# Reading a Lysine-Ringed Patch on Cytochrome c-553

How does a protein hold a surface that is greasy in the middle and positively charged around the edge? That is the problem posed by our target, cytochrome c-553 from *Helicobacter cetorum*, a small electron-carrying heme protein. At the chosen site, the target's Phe73 and Met76 offer hydrophobic surface, Cys33 and His34 lie nearby, and Lys28, Lys40, Lys70 and Lys80 surround them. A binder needs nonpolar surface for the first group and suitable partners for the second.

The binder is an antibody Fv, with a heavy chain (VH) and a light chain (VL). Every effect described here rests on how a structure prediction model scores the interface, so structures and outcomes alike are computed, not measured. Residues are numbered sequentially along each chain as shown, not by an antibody scheme.

Target: MKKIILILSIVTLTQALAQSAKDIIKTKGCISCHGKKFEKPVGARKLVVNTLSAKQIESDLMDFKTGKKKSAFMQMQVNKLSIEDIKALAKYIPTLK

Starting binder, the first parent sequence: VH: EVQLVESGGGLVQPGGSLRLSCAASGFTVSDYDMSWVRQAPGKGLEWVSVILTWFGSSYADSVKGRFTISRHNSKNTLYLQMNSLRAEDTAVYYCARHGYKTEVWGQGTTVTVSS VL: DIVMTQSPSFLSASVGDRVTITCRASQGISDELAWYQQKPGKAPKLLIYASDELASGVPSRFSGSGSGTEFTLTISSLQPEDFATYYCQQLFRPFQQTFGQGTKLEIK

Predicted complex (target, then binder):
């Protein structure tokens, strides 16, 4: 009983976070640069974002939001996202491999 | 103090080439997203090209294949190589540095494409 | 391409007036819109970033609003230095950016 409730709660939370991330990606212009699965290499280092860990994506998105990483266009994308939105994106994007 | 200075404009015949320079001071060009924007006489602003530090470069359809944006880090300078120039490329060309809630623009350099 | 259409193209107003300029996108662009001011012979100046964020050093009489396809620049009390041409720009597709055609604001 407790294991089933815990598993169902984890699955429900994961689905809610994925849906929030899908909604953000749909309304923001993420895929024009990154691709539908975030598979496109970007920048001089040919970074493929869906290969990064959730922690690395979260850290990079926060750095764009705060200006620690300089990109006017990424900052505009993430400027008004909540910390919860950023965490949802960071968890979802690696699942798109 | 952050500053951008464009140069290299002038009179050129159709089919000719020019390279515009945008010399930067007070910051490192490779650290920032940068653009070229042009304005034909008496007309509005037209985006020409962008170089994004994290995403590479892109061009307006009207210049794609003819213009190349680049930067030279040791000279701290952004360039726009313009080939196969046409009369409709006649404009003042501005370079711009993009940032968080700030933008820095140069004064512009004039390109005239005429026989 | 995402077409940006400003209205009006030309506006005559007096010092102290409240002025509203609109910008319409041909498709949804979220809040990925900037507003610029340009005076004759000068480079454009960023006023508003991300639809409603005031750029550094811009007076608080300037404000922006909107999301999706409809956007507004408002000057709450027009000053003599505000007579200029105003442009919107979509940045929703940063690799295919477009400007509106401009709105010239003149003194009445």
């Amino acid at each position: 009983m407790k294991k089933i409730i815990l598993i169902l709660s984890i699955v429900t939370l994961t689905q809610a976070l994925a849906q929030s991330a899908k909604d953000i990606i749909k309304t923001k212009g993420c895929i024009s640069c990154h691709g539908k699965k975030f598979e496109k290499p970007v920048g001089a280092r040919k970074l493929v974002v869906n290969t990064l860990s959730a922690k690395q994506i979260e850290s990079d998105l926060m750095d764009f939001k705060t200006g620690k990483k300089k990109s006017a266009f990424m900052q505009m994308q993430v400027n008004k996202l909540s910390i919860e939105d950023i965490k949802a994106l960071a968890k979802y994007i690696p699942t798109l491999k | 103090e952050v500053q951008l200075v464009e140069s290299g404009g002038g009179l050129v015949q159709p089919g000719g080439s020019l390279r515009l320079s945008c010399a930067a001071s007070g910051f490192t060009v490779s650290d920032y997203d940068m653009s070229w924007v042009r304005q034909a006489p008496g007309k509005g602003l037209e985006w020409v090209s962008v170089i994004l530090t994290w995403f590479g470069s892109s061009y307006a359809d009207s210049v794609k294949g003819r213009f190349t944006i680049s930067r030279h880090n040791s000279k701290n300078t952004l360039y726009l190589q313009m080939n196969s120039l046409r009369a409709e490329d006649t404009a003042v060309y501005y370079c711009a540095r993009h940032g968080y809630k700030t933008e820095v623009w140069g004064q512009g350099t004039t390109v005239t494409v005429s026989s | 391409d995402i077409v940006m259409t400003q209205s009006p193209s030309f506006l005559s107003a007096s010092v102290g007036d409240r002025v509203t300029i609109t910008c319409r996108a041909s498709q949804g662009i979220s809040d990925e819109l900037a507003w610029y001011q340009q005076k004759p012979g000068k480079a454009p100046k960023l006023l508003i970033y991300a639809s409603d964020e005031l750029a550094s050093g811009v007076p608080s009489r300037f404000s922006g609003s909107g999301s999706g396809t409809e956007f507004t620049l408002t000057i709450s009390s027009l000053q003599p230095e505000d007579f200029a041409t105003y442009y919107c720009q979509q940045l929703f597709r940063p690799f295919q950016q477009t400007f509106g055609q401009g709105t010239k604001l003149e003194i009445k």

## VH Tyr100, VL Tyr49 and VH Phe55

Assume VH Tyr100→Glu is introduced in the third heavy-chain loop. Is binding to the target predicted to drop?

Prediction: yes, and by a large margin; the parent sequence stays. Tyr100 rests against the target's Gln75. The model gives no dependable placement for Glu100. A likely reason is that a charged side chain is a poor replacement for an aromatic one beside an uncharged residue.

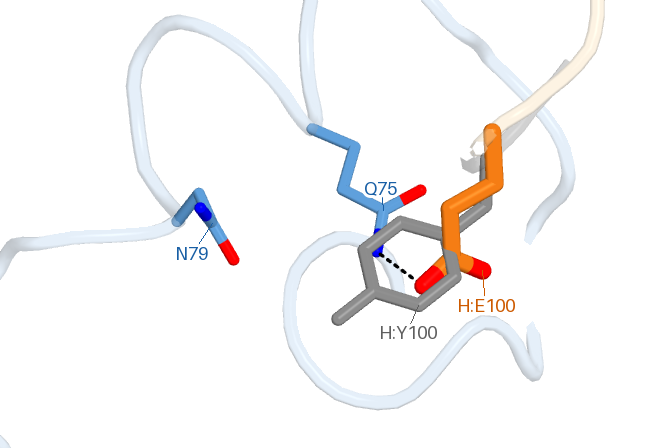
Close-up of VH Tyr100→Glu with the target's Gln75 and Asn79; the old side chain is gray, the new one orange and the target's residues blue. In every panel, a dashed line is a polar contact in that particular model; the text follows the consensus of the predictions, so the two can differ.

Forgive a plain question: after VH Thr53→Ser + VL Tyr49→Phe, does binding go down?

Prediction: yes, it goes down, and the parent sequence is kept. VH Thr53, in the second heavy-chain loop, makes only slight contact with the target's Gly43. VL Tyr49, a framework residue, touches Met76 and hydrogen-bonds to the backbone of Ala72 and Met76. Phenylalanine has no hydroxyl to make those bonds, which may explain the loss, though the swaps were tested together.

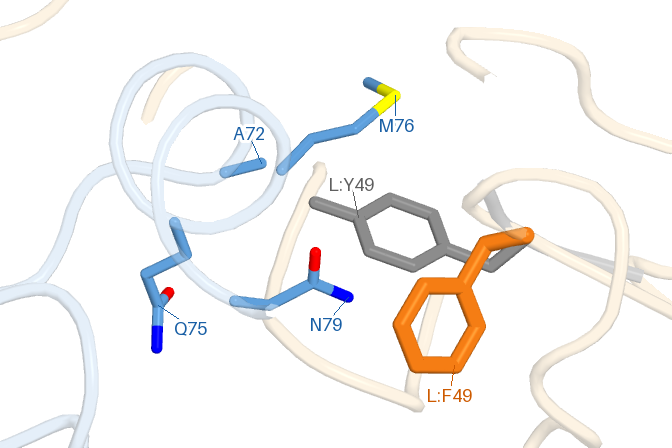
Close-up of VL Tyr49→Phe with the target's Ala72, Gln75, Met76 and Asn79.

A quick one: does VH Phe55→Gly + VH Tyr100→Phe make the binder bind better?

Prediction: no, it binds much worse, so the parent sequence stands. Phe55, in the second heavy-chain loop, lies against the target's Cys33, His34, Val42 and Met74. Glycine has no side chain to cover them, a probable cause. The pair cannot tell us what Phe100 does by itself.

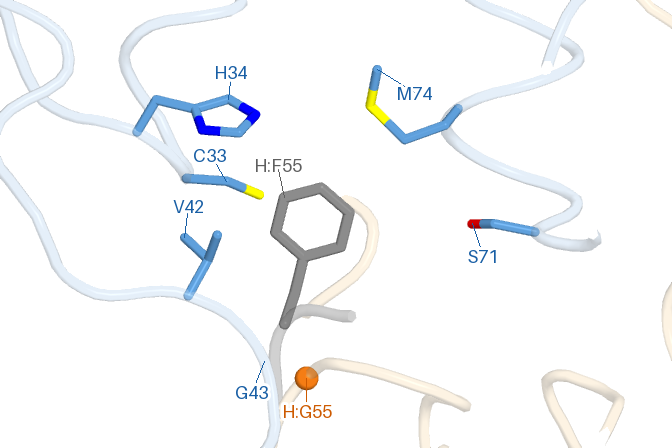
Close-up of VH Phe55→Gly with the target's Cys33, His34, Val42, Gly43, Ser71 and Met74.

## The light-chain loops around Cys33

Sort VL Asp31→Gly + VL Pro94→Leu into one of three bins: stronger binder, weaker binder, or no change.

Prediction: weaker binder; the parent sequence remains. Asp31, in the first light-chain loop, forms salt bridges with the target's Lys28 and Lys80. Pro94, in the third, touches Cys33 and Phe73. Glycine cannot supply the lost negative charge, a plausible reason for the drop, but the share due to Leu94 is unknown.

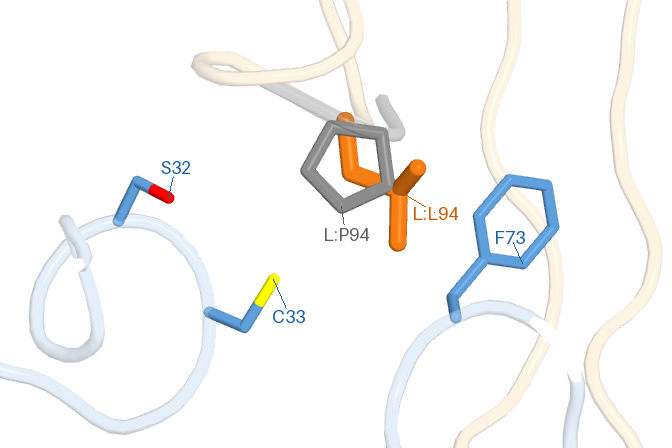
Close-up of VL Pro94→Leu with the target's Ser32, Cys33 and Phe73.

Assume VL Phe95→Arg is introduced in the third light-chain loop. Is binding predicted to drop?

Prediction: no, it is predicted to rise, and Arg95 joins the parent sequence. Phe95 sits against the target's Cys33. Arg95 instead hydrogen-bonds to the backbone of Ser32, something phenylalanine's side chain cannot do, and this may be the benefit. There are costs: Arg95 comes near Lys40, which has the same charge, and VH Asp33 loses its hydrogen bonds to Ser71 and the backbone of Ala72. VH Trp54 also leaves Lys69.

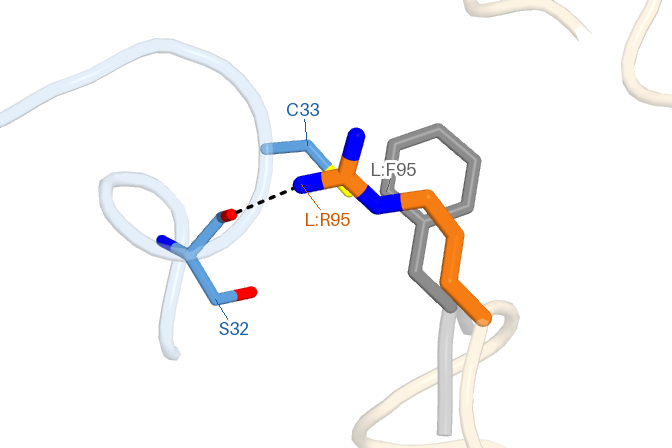
Close-up of VL Phe95→Arg with the target's Ser32 and Cys33.

## Acids, edges and VL Leu91

Another plain question: after VH Phe55→Tyr + VL Asp31→Ala + VL Glu53→Met, does binding go down?

Prediction: yes, it goes down sharply, and the parent sequence holds. Phe55 covers the target's Cys33, His34 and Val42. Asp31 pairs with Lys28 and Lys80, while Glu53, in the second light-chain loop, hydrogen-bonds to Asn79 and touches Lys80. Two acids facing lysines are gone, which probably hurts, but the effect of Tyr55 remains hidden.

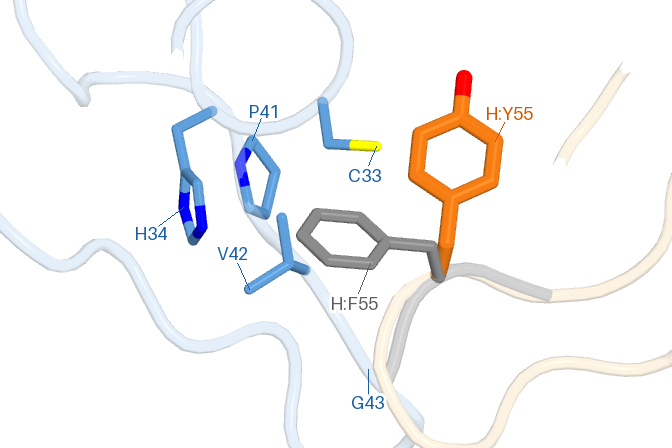
Close-up of VH Phe55→Tyr with the target's Cys33, His34, Pro41, Val42 and Gly43.

Quickly, then: does VH Asp31→Leu + VL Leu91→Ile improve binding?

Prediction: no, it binds much worse; no change to the parent sequence. VH Asp31, in the first heavy-chain loop, only grazes the target's Lys70. VL Leu91, in the third light-chain loop, sits against Phe73 and Met76. Isoleucine is just as greasy and the same size, so the contacts do not explain the scale of the loss.

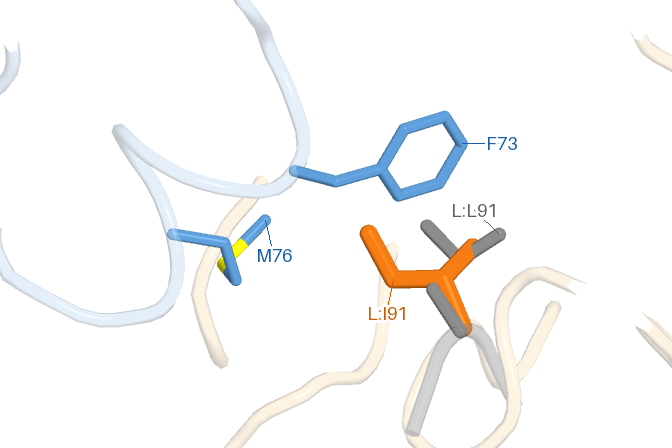
Close-up of VL Leu91→Ile with the target's Phe73 and Met76.

Which bin suits VL Ser30→Val + VL Leu91→Ile: stronger, weaker, or no change?

Prediction: weaker binder, by a large margin, and the parent sequence continues. Ser30, in the first light-chain loop, has only light contact with the target's Thr27 and Lys28. Leu91 again covers Phe73 and Met76. Neither new side chain is placed reliably, and the contacts leave the cause open.

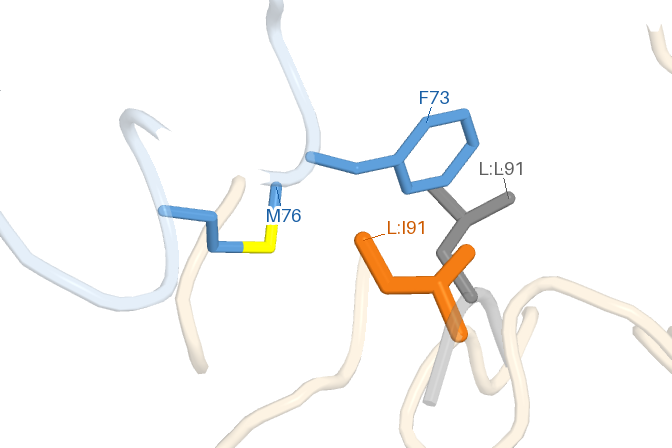
Close-up of VL Leu91→Ile, in the variant with VL Ser30→Val, showing the target's Phe73 and Met76.

## VH Trp54 and the lysine-facing side chains

Assume VH Trp54→Tyr is introduced in the second heavy-chain loop. Is binding predicted to drop?

Prediction: no, it is predicted to stay level, and the parent sequence keeps Trp54. Both residues pair backbone to backbone with the target's Gly43 and touch Phe64. Tyrosine gives up tryptophan's hydrogen bond to the backbone of Lys70 but reaches Val42 and Ser71. Both are aromatic, which may be why they are interchangeable here.

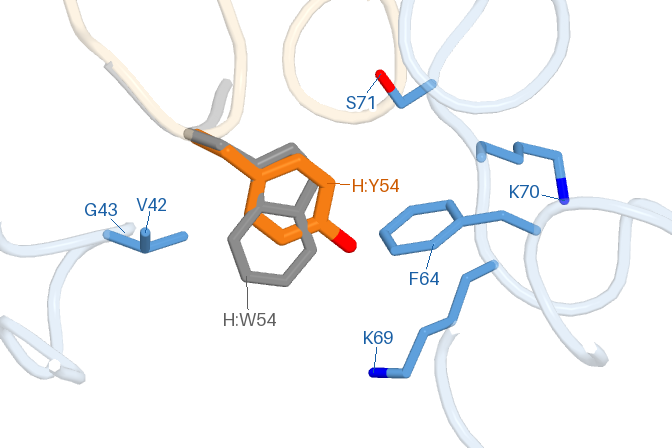
Close-up of VH Trp54→Tyr with the target's Val42, Gly43, Phe64, Lys69, Lys70 and Ser71.

May I ask it simply: after VH Asp31→Asn + VL Leu91→Ile + VL Arg95→Glu, does binding go down?

Prediction: yes, steeply, and the parent sequence is unchanged. VH Asp31 lies near the target's Lys70, Leu91 covers Phe73 and Met76, and Arg95 hydrogen-bonds to the backbone of Ser32. On charge alone, Glu95 might seem a good neighbor for Lys40. The model does not place it reliably, however, and three simultaneous swaps leave the cause unresolved.

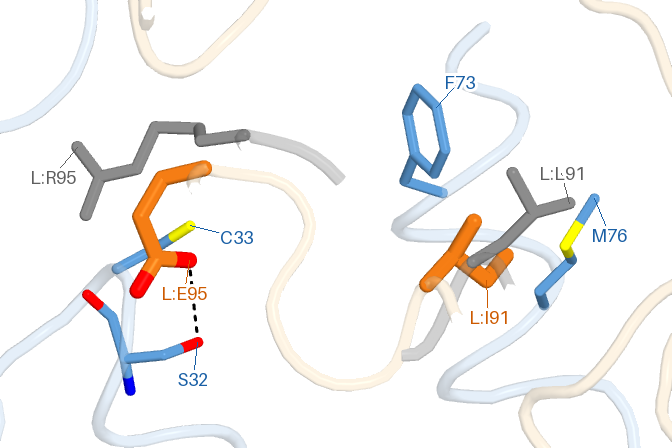
Close-up of VL Leu91→Ile and VL Arg95→Glu with the target's Ser32, Cys33, Phe73 and Met76.

In short, does VL Asp52→Trp + VL Phe92→Leu help binding?

Prediction: no, it binds worse, and the parent sequence stays. Asp52, in the second light-chain loop, forms a salt bridge with the target's Lys80; Trp52 finds no steady partner. In the third loop, Leu92 keeps Phe92's contacts with Lys28 and Gly29. Losing the charge that faces Lys80 is the likelier problem. VL Glu32 and Tyr49 also lose contact with Met76.

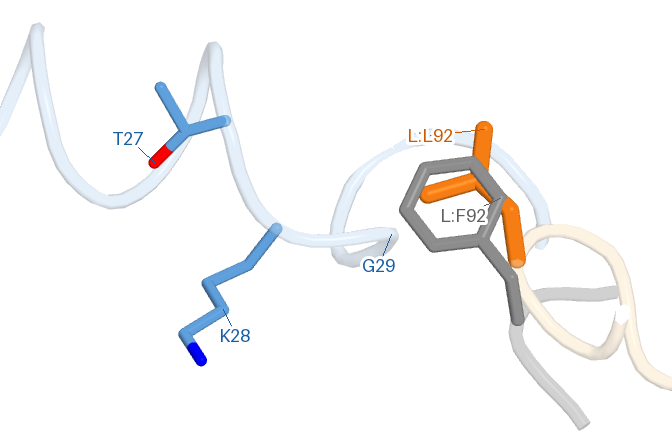
Close-up of VL Phe92→Leu with the target's Thr27, Lys28 and Gly29.

## The center at Phe73 and the loops beside it

Into which bin goes VH Asp33→Glu + VL Leu91→Phe: stronger, weaker, or no change?

Prediction: stronger binder, and both swaps enter the parent sequence. In the first heavy-chain loop, Asp33 touches only the target's Phe73. Glu33 keeps that contact and adds hydrogen bonds to Ser71 and the backbone of Ala72, perhaps because its side chain is longer. Phe91 touches Phe73 and Met76, just as Leu91 does. The gain belongs to the pair.

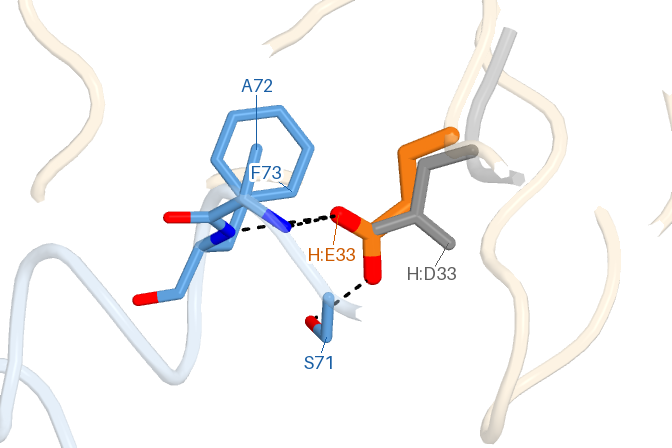
Close-up of VH Asp33→Glu with the target's Ser71, Ala72 and Phe73.

Assume VH Thr53→Leu + VH Trp54→Tyr + VL Phe92→Lys are introduced. Is binding predicted to drop?

Prediction: no, it is predicted to rise, and all three swaps carry forward. Leu53 makes firmer contact with the target's Ser71 than Thr53 does. Tyr54 keeps Gly43 and Phe64 and adds Val42. Lys92 still touches Lys28 and Gly29, and now hydrogen-bonds to the backbone of Thr27. Tyr54 alone was level in an earlier parent, so the gain may depend on its companions. Which one matters is unclear, especially as Lys92 sits beside another lysine.

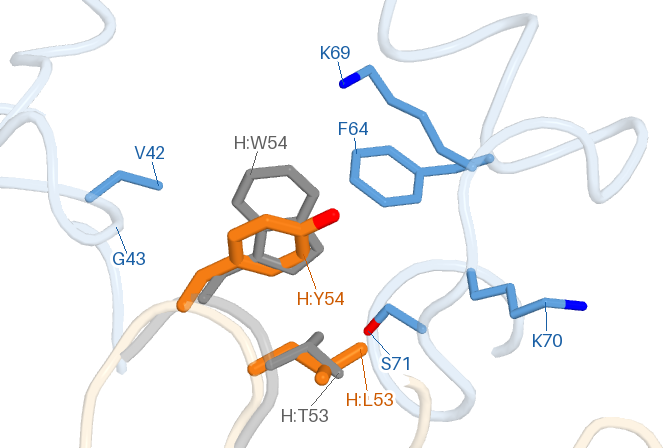
Close-up of VH Trp54→Tyr and VH Thr53→Leu with the target's Val42, Gly43, Phe64, Lys69, Lys70 and Ser71.

One pair returns in this new setting: after VH Phe55→Gly + VH Tyr100→Phe, does binding go down?

Prediction: yes, it falls far, and the parent sequence stays. Phe55 covers the target's Cys33, His34 and Val42, whereas Gly55 only brushes Gly43. Phe100 still touches Gln75 and Asn79 but loses tyrosine's hydrogen bond to Asn79. The missing side chain at position 55 is the more probable cause, though the swaps remain unseparated.

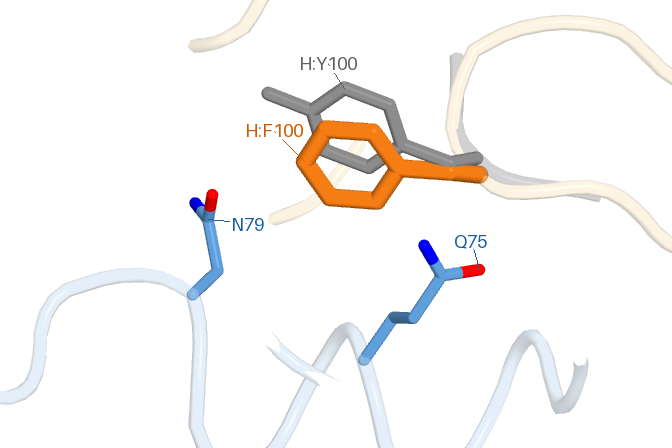
Close-up of VH Tyr100→Phe with the target's Gln75 and Asn79.

And does VH Tyr100→Leu + VL Glu32→Leu make the binder bind better?

Prediction: yes, binding goes up, and both swaps join the parent sequence. Leu100 gives up the hydrogen bond to the target's Asn79 but touches Met76 as well as Gln75 and Asn79. In the first light-chain loop, Leu32 trades Glu32's hydrogen bond to Gln77 for contact with Lys28, Met76 and Gln77. More nonpolar surface near Met76 may help. Elsewhere, VH Asp31 and Leu53 gain contact with Lys70, while VL Asp31 loses its salt bridge with Lys80 and VL Tyr49 loses Ala72 and Met76.

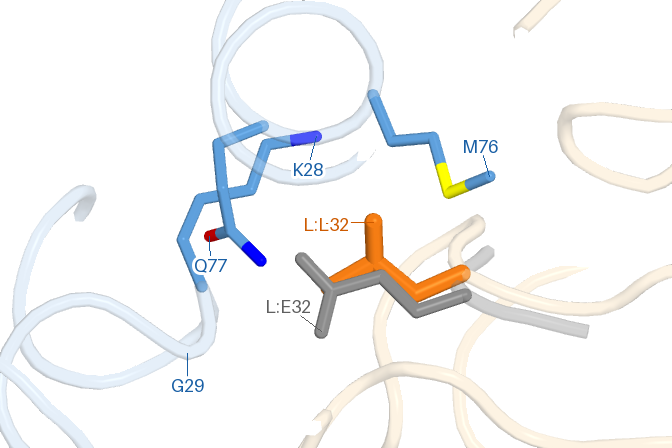
Close-up of VL Glu32→Leu with the target's Lys28, Gly29, Met76 and Gln77.

This last parent sequence is the best design overall, predicted to bind far better than the starting binder.

Final binder: VH: EVQLVESGGGLVQPGGSLRLSCAASGFTVSDYEMSWVRQAPGKGLEWVSVILLYFGSSYADSVKGRFTISRHNSKNTLYLQMNSLRAEDTAVYYCARHGLKTEVWGQGTTVTVSS VL: DIVMTQSPSFLSASVGDRVTITCRASQGISDLLAWYQQKPGKAPKLLIYASDELASGVPSRFSGSGSGTEFTLTISSLQPEDFATYYCQQFKRPRQQTFGQGTKLEIK

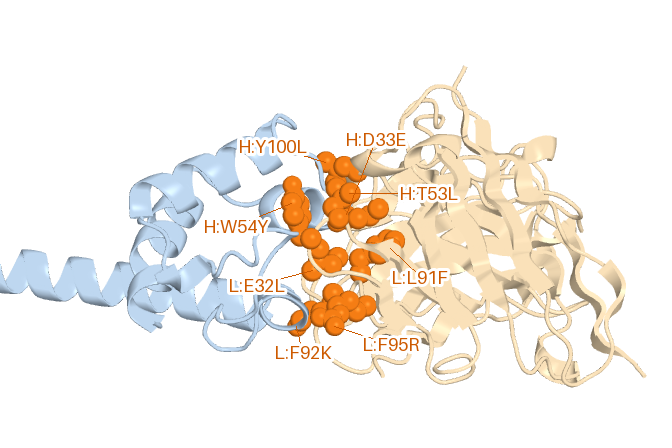
The whole final complex, with the target pale blue, the binder pale orange, and the side chains that differ from the start shown as orange spheres.

## What this target wants from a binder

The predictions favor a greasy center. Against the target's Phe73 and Met76, VL position 91 accepts Leu or Phe; Ile appears only in variants that lose, always with other swaps. Near Met76, Leu at VH100 and VL32 is favored as a pair, while Glu at VH100 is strongly disfavored on its own.

Over Cys33, His34 and Val42, the safest choice is to keep Phe at VH55. Gly and Tyr there occur only in losing combinations. VH54 works as Trp or Tyr, so an aromatic side chain suits it.

Around the edge, the predictions favor acids facing lysines: Asp at VL31 and VL52, Glu at VL53, and Asp at VH31, which forms a salt bridge with Lys70 in the final model. Replacing them accompanies losses every time, though never in isolation. Glu at VH33 serves a different need, hydrogen bonding to Ser71 and nearby backbone.

Positive charge is not always excluded. Arg at VL95 is favored over Phe by itself, and Lys at VL92 is tolerated within a winning combination, despite nearby lysines. What to avoid, then, is removing side chains that cover the center, stripping acids from the lysine edge, or choosing a residue by charge alone.